Scientist: The target is an HPr domain-containing protein from Robinsoniella, possibly just one domain of it. Its sequence is: MVNYTIKLKSFEDIYEFVKKCNQLDCDADLICGRATVDAKSLLGVFSLDINRSLKLAINTNNPFLAERIMEPYIAA

The binder is a nanobody, numbered sequentially along the chain, and starts as: EVQLVESGGGVVQPGGSLRLSCVASRIGYRLLLTAWYRQTPGNQRDWLATIVINGNQWYADSVKGRFTVSRDNAKNTVYLQMNSLRPEDTALYYCRDLLYDYWGQGTLVTVSS

What is the site like?

Colleague: It is largely hydrophobic. The target's helices supply F11, I14, Y15, L42, L43, F46 and S47, and its loops add K9, S10, L48 and I50. Every structure and binding effect we discuss is a computational prediction, not a measurement.

Scientist: Each step makes swaps in the binder's parent sequence, meaning the best design so far. How is L33S/T50E predicted to bind compared with the start?

Colleague: Much more weakly. In the parent, L33 of CDR1 rests against the target's L42, L43 and F46, and T50 of CDR2 meets its F11. The variant has no reliable placement. Serine offers little nonpolar surface and glutamate brings charge to a greasy patch, so either could be responsible.

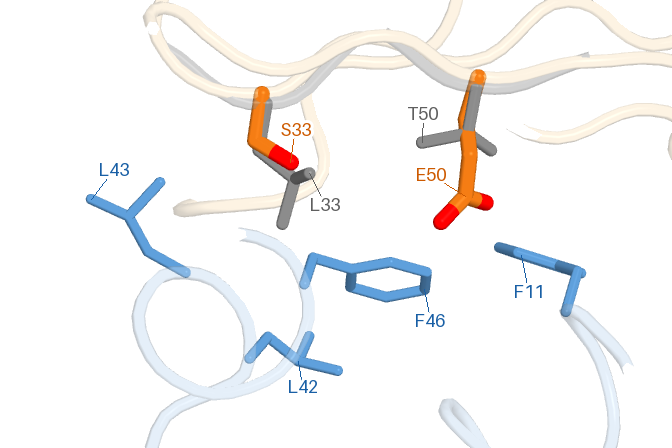
L33S/T50E is overlaid on the parent's pose near target F11, L42, L43 and F46, with old side chains gray, new ones orange and target residues blue. Each close-up shows one of several predicted models, with close polar atoms joined by dashes; the text counts only contacts that most of the models share.

Scientist: Is Q57T/W58Y, in CDR2, likely to reinforce the interaction?

Colleague: No, it likely undermines it severely. The binder's Q57 has no lasting contact, but W58 covers the target's I14, F46 and I50. No dependable binding mode emerges. Tyrosine's hydroxyl may suit that nonpolar spot poorly, though the swaps aren't separated.

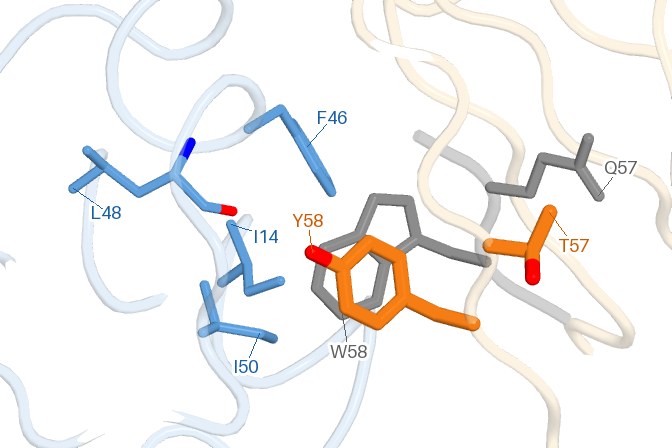
Q57T/W58Y is shown with target I14, F46, L48 and I50.

Scientist: Does L32D/W58M give better predicted affinity?

Colleague: Yes, and both swaps carry forward. In CDR1, D32 touches the target's L43 as leucine did. M58 keeps tryptophan's partners and adds target F11, while the binder's T50 gains contact with F46. Flexible methionine may fit among these side chains better than a rigid ring, but the aspartate could contribute too.

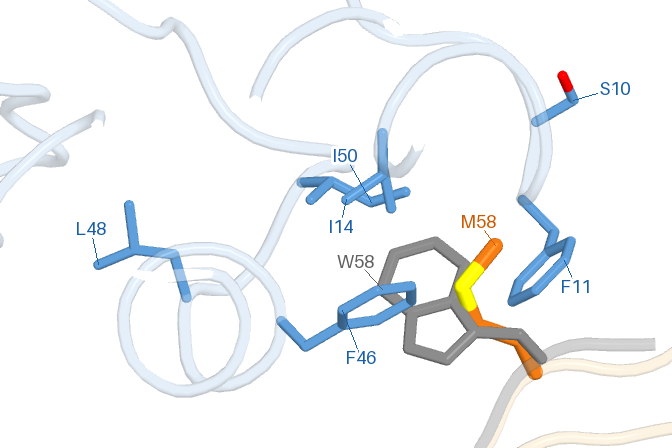
W58M is shown with target F11, I14, F46 and I50.

Scientist: True or false: L33M would favor binding in the model.

Colleague: False; it would strongly disfavor it. The binder's L33 nestles against target L42, L43 and F46, and with methionine the complex can't be modelled with confidence. Since both residues are hydrophobic, this position probably depends on leucine's particular shape.

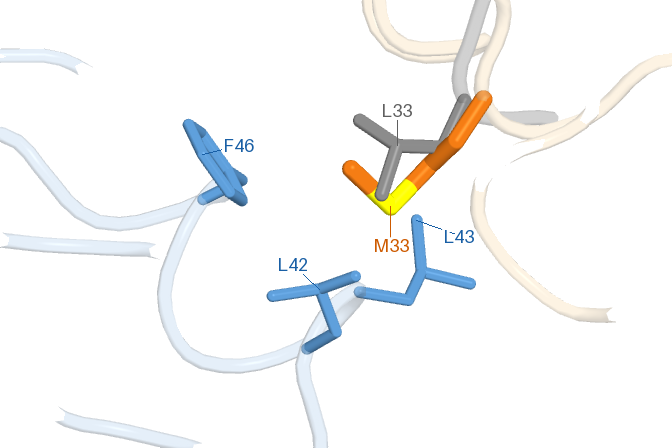
L33M is shown with target L42, L43 and F46.

Scientist: How does L98M/L99F, in CDR3, stack up against the parent sequence?

Colleague: Far behind on predicted binding. The parent's L98 leans on target F11, and its L99 on L43. The variant's position is uncertain. A longer chain or a bulky ring may crowd this part of the interface, but I can't say which matters.

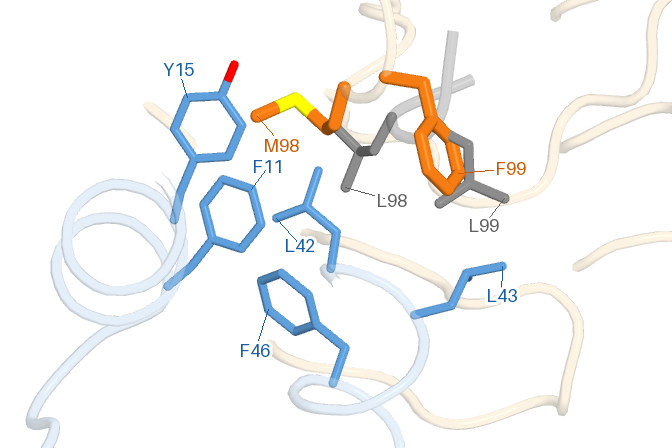
L98M/L99F is shown with target F11, Y15, L42 and L43.

Scientist: Describe how N54E is expected to bind.

Colleague: Far more weakly than the parent. N54, in CDR2, lies against the target's S47 and hydrogen-bonds to its backbone. With glutamate there is no trustworthy arrangement. It is longer, charged and unable to donate a side-chain hydrogen bond, so it plausibly can't take over that role.

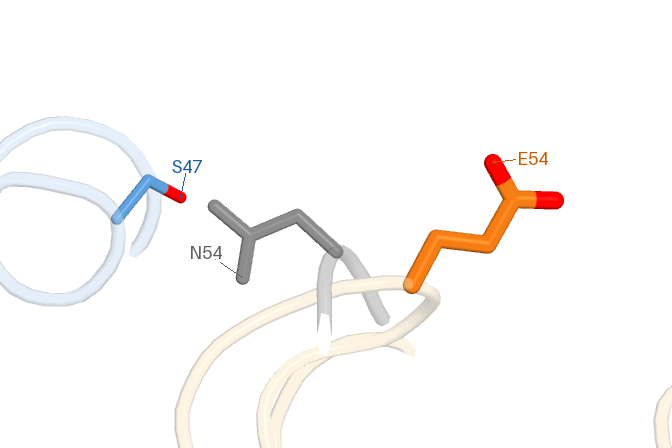
N54E is shown with target S47.

Scientist: Is the interaction likely to be strengthened by M58A/R96N?

Colleague: No, likely greatly weakened. The binder's M58 spans target F11, I14, F46 and I50, and R96 in CDR3 hydrogen-bonds to target Y15. The variant finds no convincing fit. Both replacements are shorter, so alanine may leave a cavity and asparagine may fall short of the tyrosine.

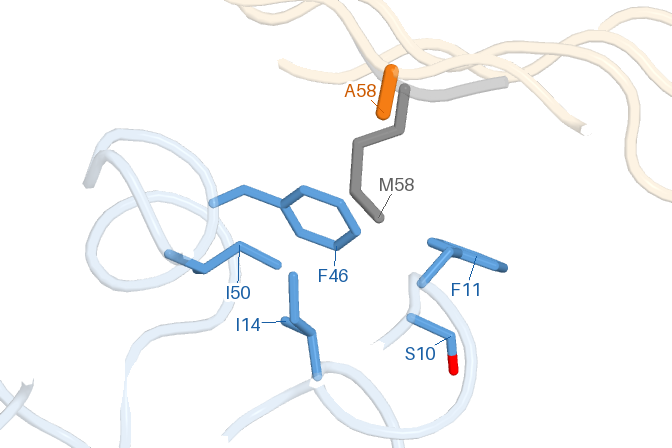
M58A is shown with target F11, I14, F46 and I50.

Scientist: Would L33E/L98I raise the computed affinity?

Colleague: No, it falls sharply, and the placement becomes unreliable. Glutamate puts a charge where the binder's L33 met target L42, L43 and F46, which is probably costly. Isoleucine branches closer to the backbone than L98, which touched target F11, but its own effect is unknown.

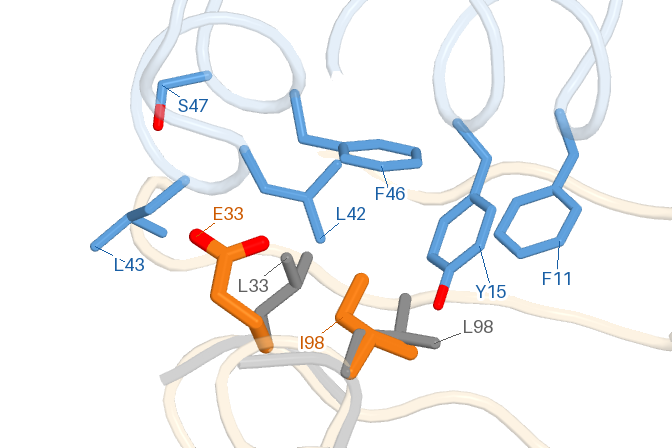
L33E/L98I is overlaid on the parent's pose near target F11, L42, L43 and F46.

Scientist: True or false: T50I/N56G is predicted to favor binding.

Colleague: False; it is predicted to disfavor it. Isoleucine at binder position 50 reaches target F11 as well as F46. However, N56 in CDR2 hydrogen-bonds to the backbone of target F46, S47 and L48, and glycine keeps no stable contact. That loss may outweigh the extra packing.

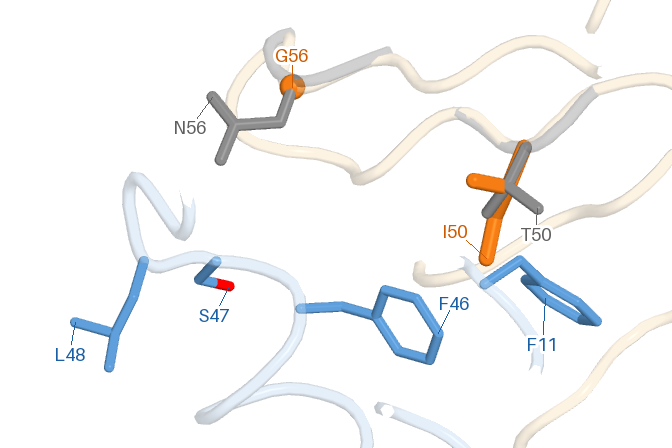
T50I/N56G is shown with target F11, F46, S47 and L48.

Scientist: Where does N54Q/N56I stand on predicted binding?

Colleague: Far behind the parent, with no well-defined complex. Both binder asparagines bond to the target's backbone around S47. Glutamine keeps the amide but extends it, and isoleucine has no polar group, so the hydrogen-bond geometry is probably disrupted.

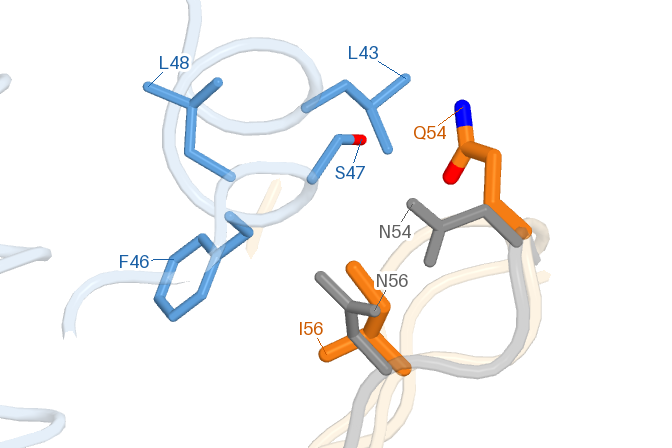
N54Q/N56I is shown with target F46, S47 and L48.

Scientist: And how does L33Y/N56Q bind in the model?

Colleague: Much more weakly, and where it sits is unclear. Tyrosine may be too big for leucine's place against target L42, L43 and F46. Glutamine may overshoot the target backbone that N56 bonds to. Either could account for the drop.

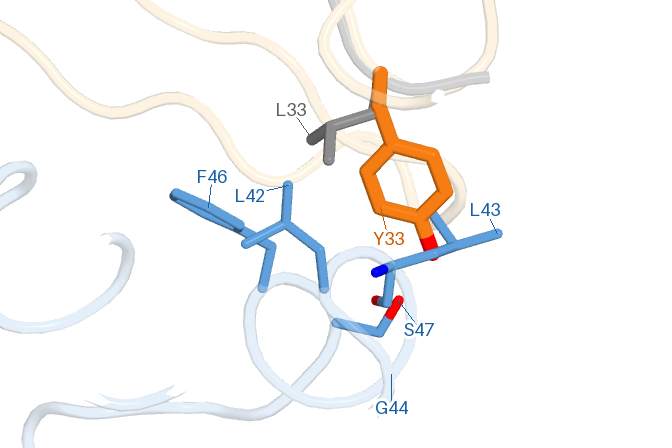
L33Y is overlaid on the parent's pose near target L42, L43 and F46.

Scientist: Is T50L likely to reinforce the interaction?

Colleague: Yes, likely reinforced, and it joins the parent sequence. The binder's T50 touches only target F46, whereas leucine contacts both F11 and F46. This swap comes alone, so the gain is its own, presumably because a larger nonpolar side chain fills the space by those rings.

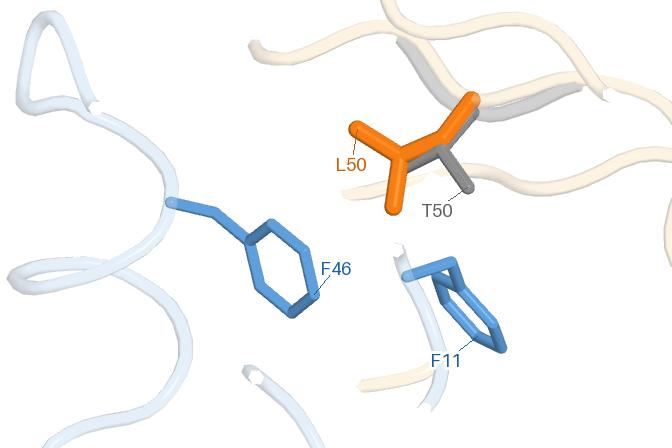
T50L is shown with target F11 and F46.

Scientist: Does L99Y improve the expected affinity?

Colleague: No, it is poorer. The binder's L99 touches target L43, and tyrosine makes no consistent contact. The lost packing may matter, or the large ring may sit awkwardly in CDR3.

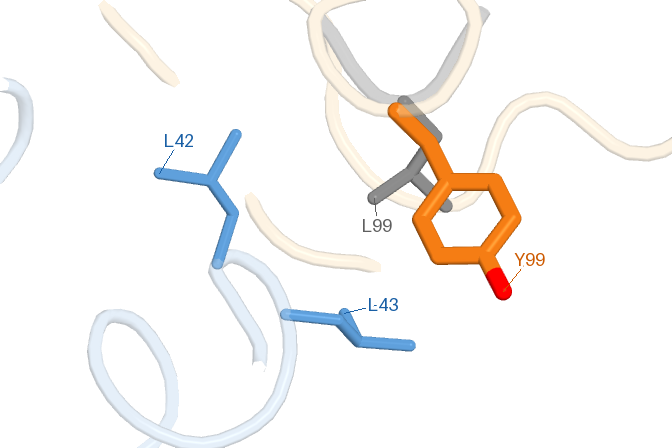
L99Y is shown with target L42 and L43.

Scientist: True or false: L50A/L99I would help binding in the prediction.

Colleague: False; it would hinder it. The binder's I99 still touches target L43, but A50 keeps only F11 and loses F46. The binder's M58 also loses target I50. The contacts suggest that alanine underfills the space, though isoleucine may share the blame.

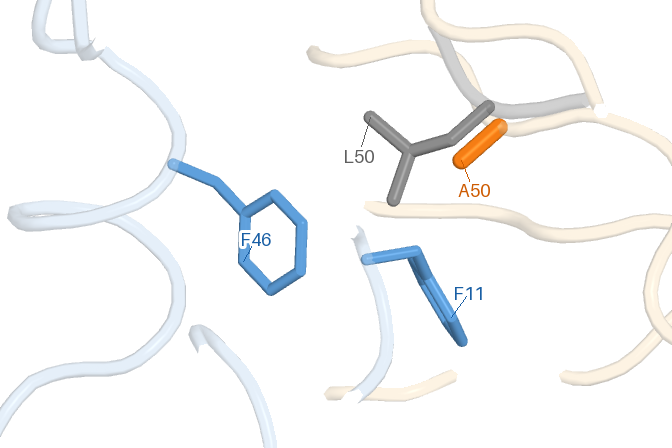
L50A is shown with target F11 and F46.

Scientist: How does N56K/M58W compare?

Colleague: It trails the parent in predicted binding. Lysine lies against target S47 and L48 without asparagine's backbone bonds. Tryptophan gains a hydrogen bond to the F46 backbone but gives up target S10 and F11. The binder's V52 and N54 also lose S47. A new contact between binder L98 and target Y15 apparently doesn't make up for the looser CDR2 grip.

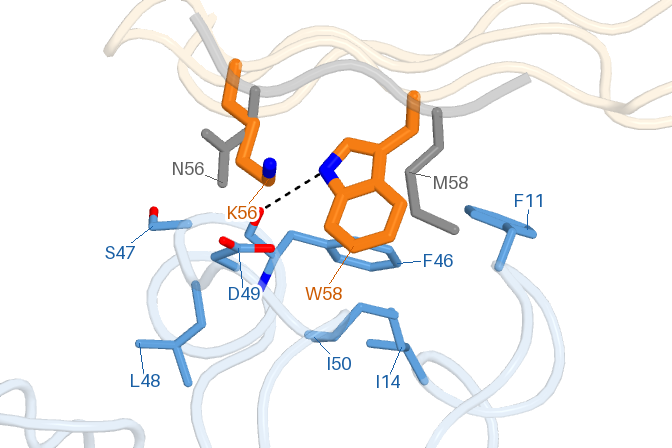
N56K/M58W is shown with target F11, I14, F46, S47, L48 and I50.

Scientist: Describe the predicted binding of L33I/L50V.

Colleague: It is weaker than the parent's. I33 keeps leucine's target partners, but the shorter V50 loses F46. The binder's M58 loses F46 too, although L98 picks it up, while V52 and L99 lose target S47 and L43, respectively. These two side chains branch near the backbone and may shift the fit across the interface.

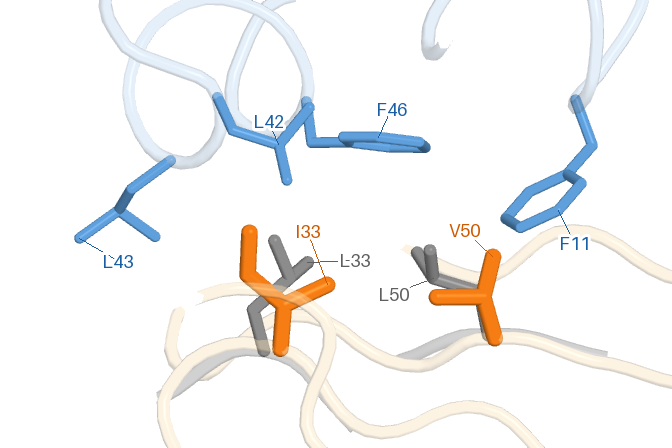
L33I/L50V is shown with target F11, L42, L43 and F46.

Scientist: Is L99P/Y100G, in CDR3, likely to strengthen the interaction?

Colleague: Yes, likely strengthened, and both swaps are kept. The contacts don't explain it: proline gives up L99's contact with target L43, and neither Y100 nor G100 steadily touches the target. The pair may favor a helpful loop shape. It also suggests that lost L43 contact isn't the whole explanation for L99Y.

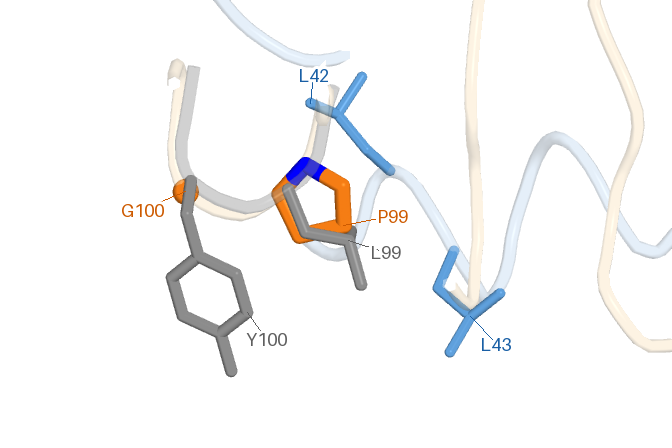
L99P/Y100G is shown with target L42 and L43.

Scientist: Does L50T/M58F give better computed affinity?

Colleague: No, poorer. Threonine keeps target F11 but loses F46. Phenylalanine keeps target I14, F46 and I50 but misses F11, as tryptophan did. Each position now touches only one of the two target phenylalanines, which may explain the decline.

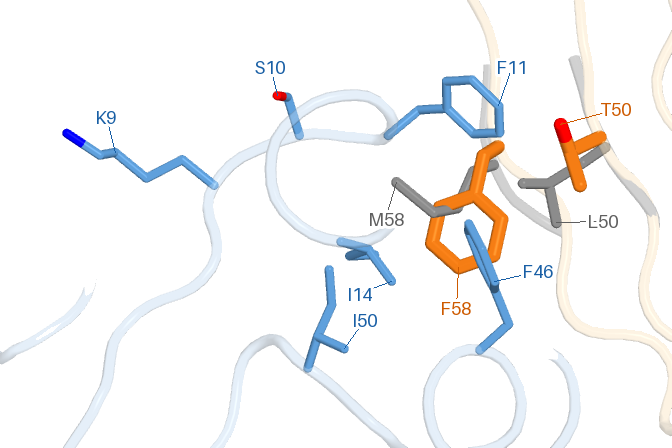
L50T/M58F is shown with target F11, I14, F46 and I50.

Scientist: Which design comes out best overall?

Colleague: The one carrying L32D/T50L/W58M/L99P/Y100G. It is predicted to bind far better than the start, with a confidently modelled interface. Its sequence is: EVQLVESGGGVVQPGGSLRLSCVASRIGYRLDLTAWYRQTPGNQRDWLALIVINGNQMYADSVKGRFTVSRDNAKNTVYLQMNSLRPEDTALYYCRDLPGDYWGQGTLVTVSS

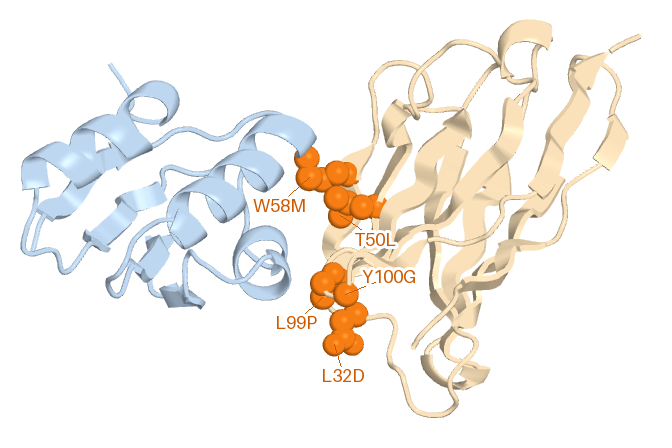
The final complex shows the target in pale blue and the binder in pale orange, with side chains that differ from the start as orange spheres.

Scientist: So what does this target want from a binder?

Colleague: The predictions favor well-fitted nonpolar side chains around the target's F11 and F46. Binder L50 and M58 each reach both rings, and L33 covers target L42, L43 and F46. The binder's framework residues Y37 and W47, along with L98, also meet F11, while V52 meets F46 and S47.

At the polar edge, they favor short amides at binder N54 and N56 to bond with the target backbone from F46 to L48, and R96 to reach target Y15. D32, P99 and G100 are in the best design, but none is tested alone.

Single swaps argue against methionine at binder position 33, glutamate at 54 and tyrosine at 99. Paired swaps suggest, less firmly, avoiding small or charged residues at 33 and 50, rings at 33 and 58, alanine at 58 and any replacement of N56. Added hydrophobic contact appears most useful when the backbone hydrogen bonds stay in place.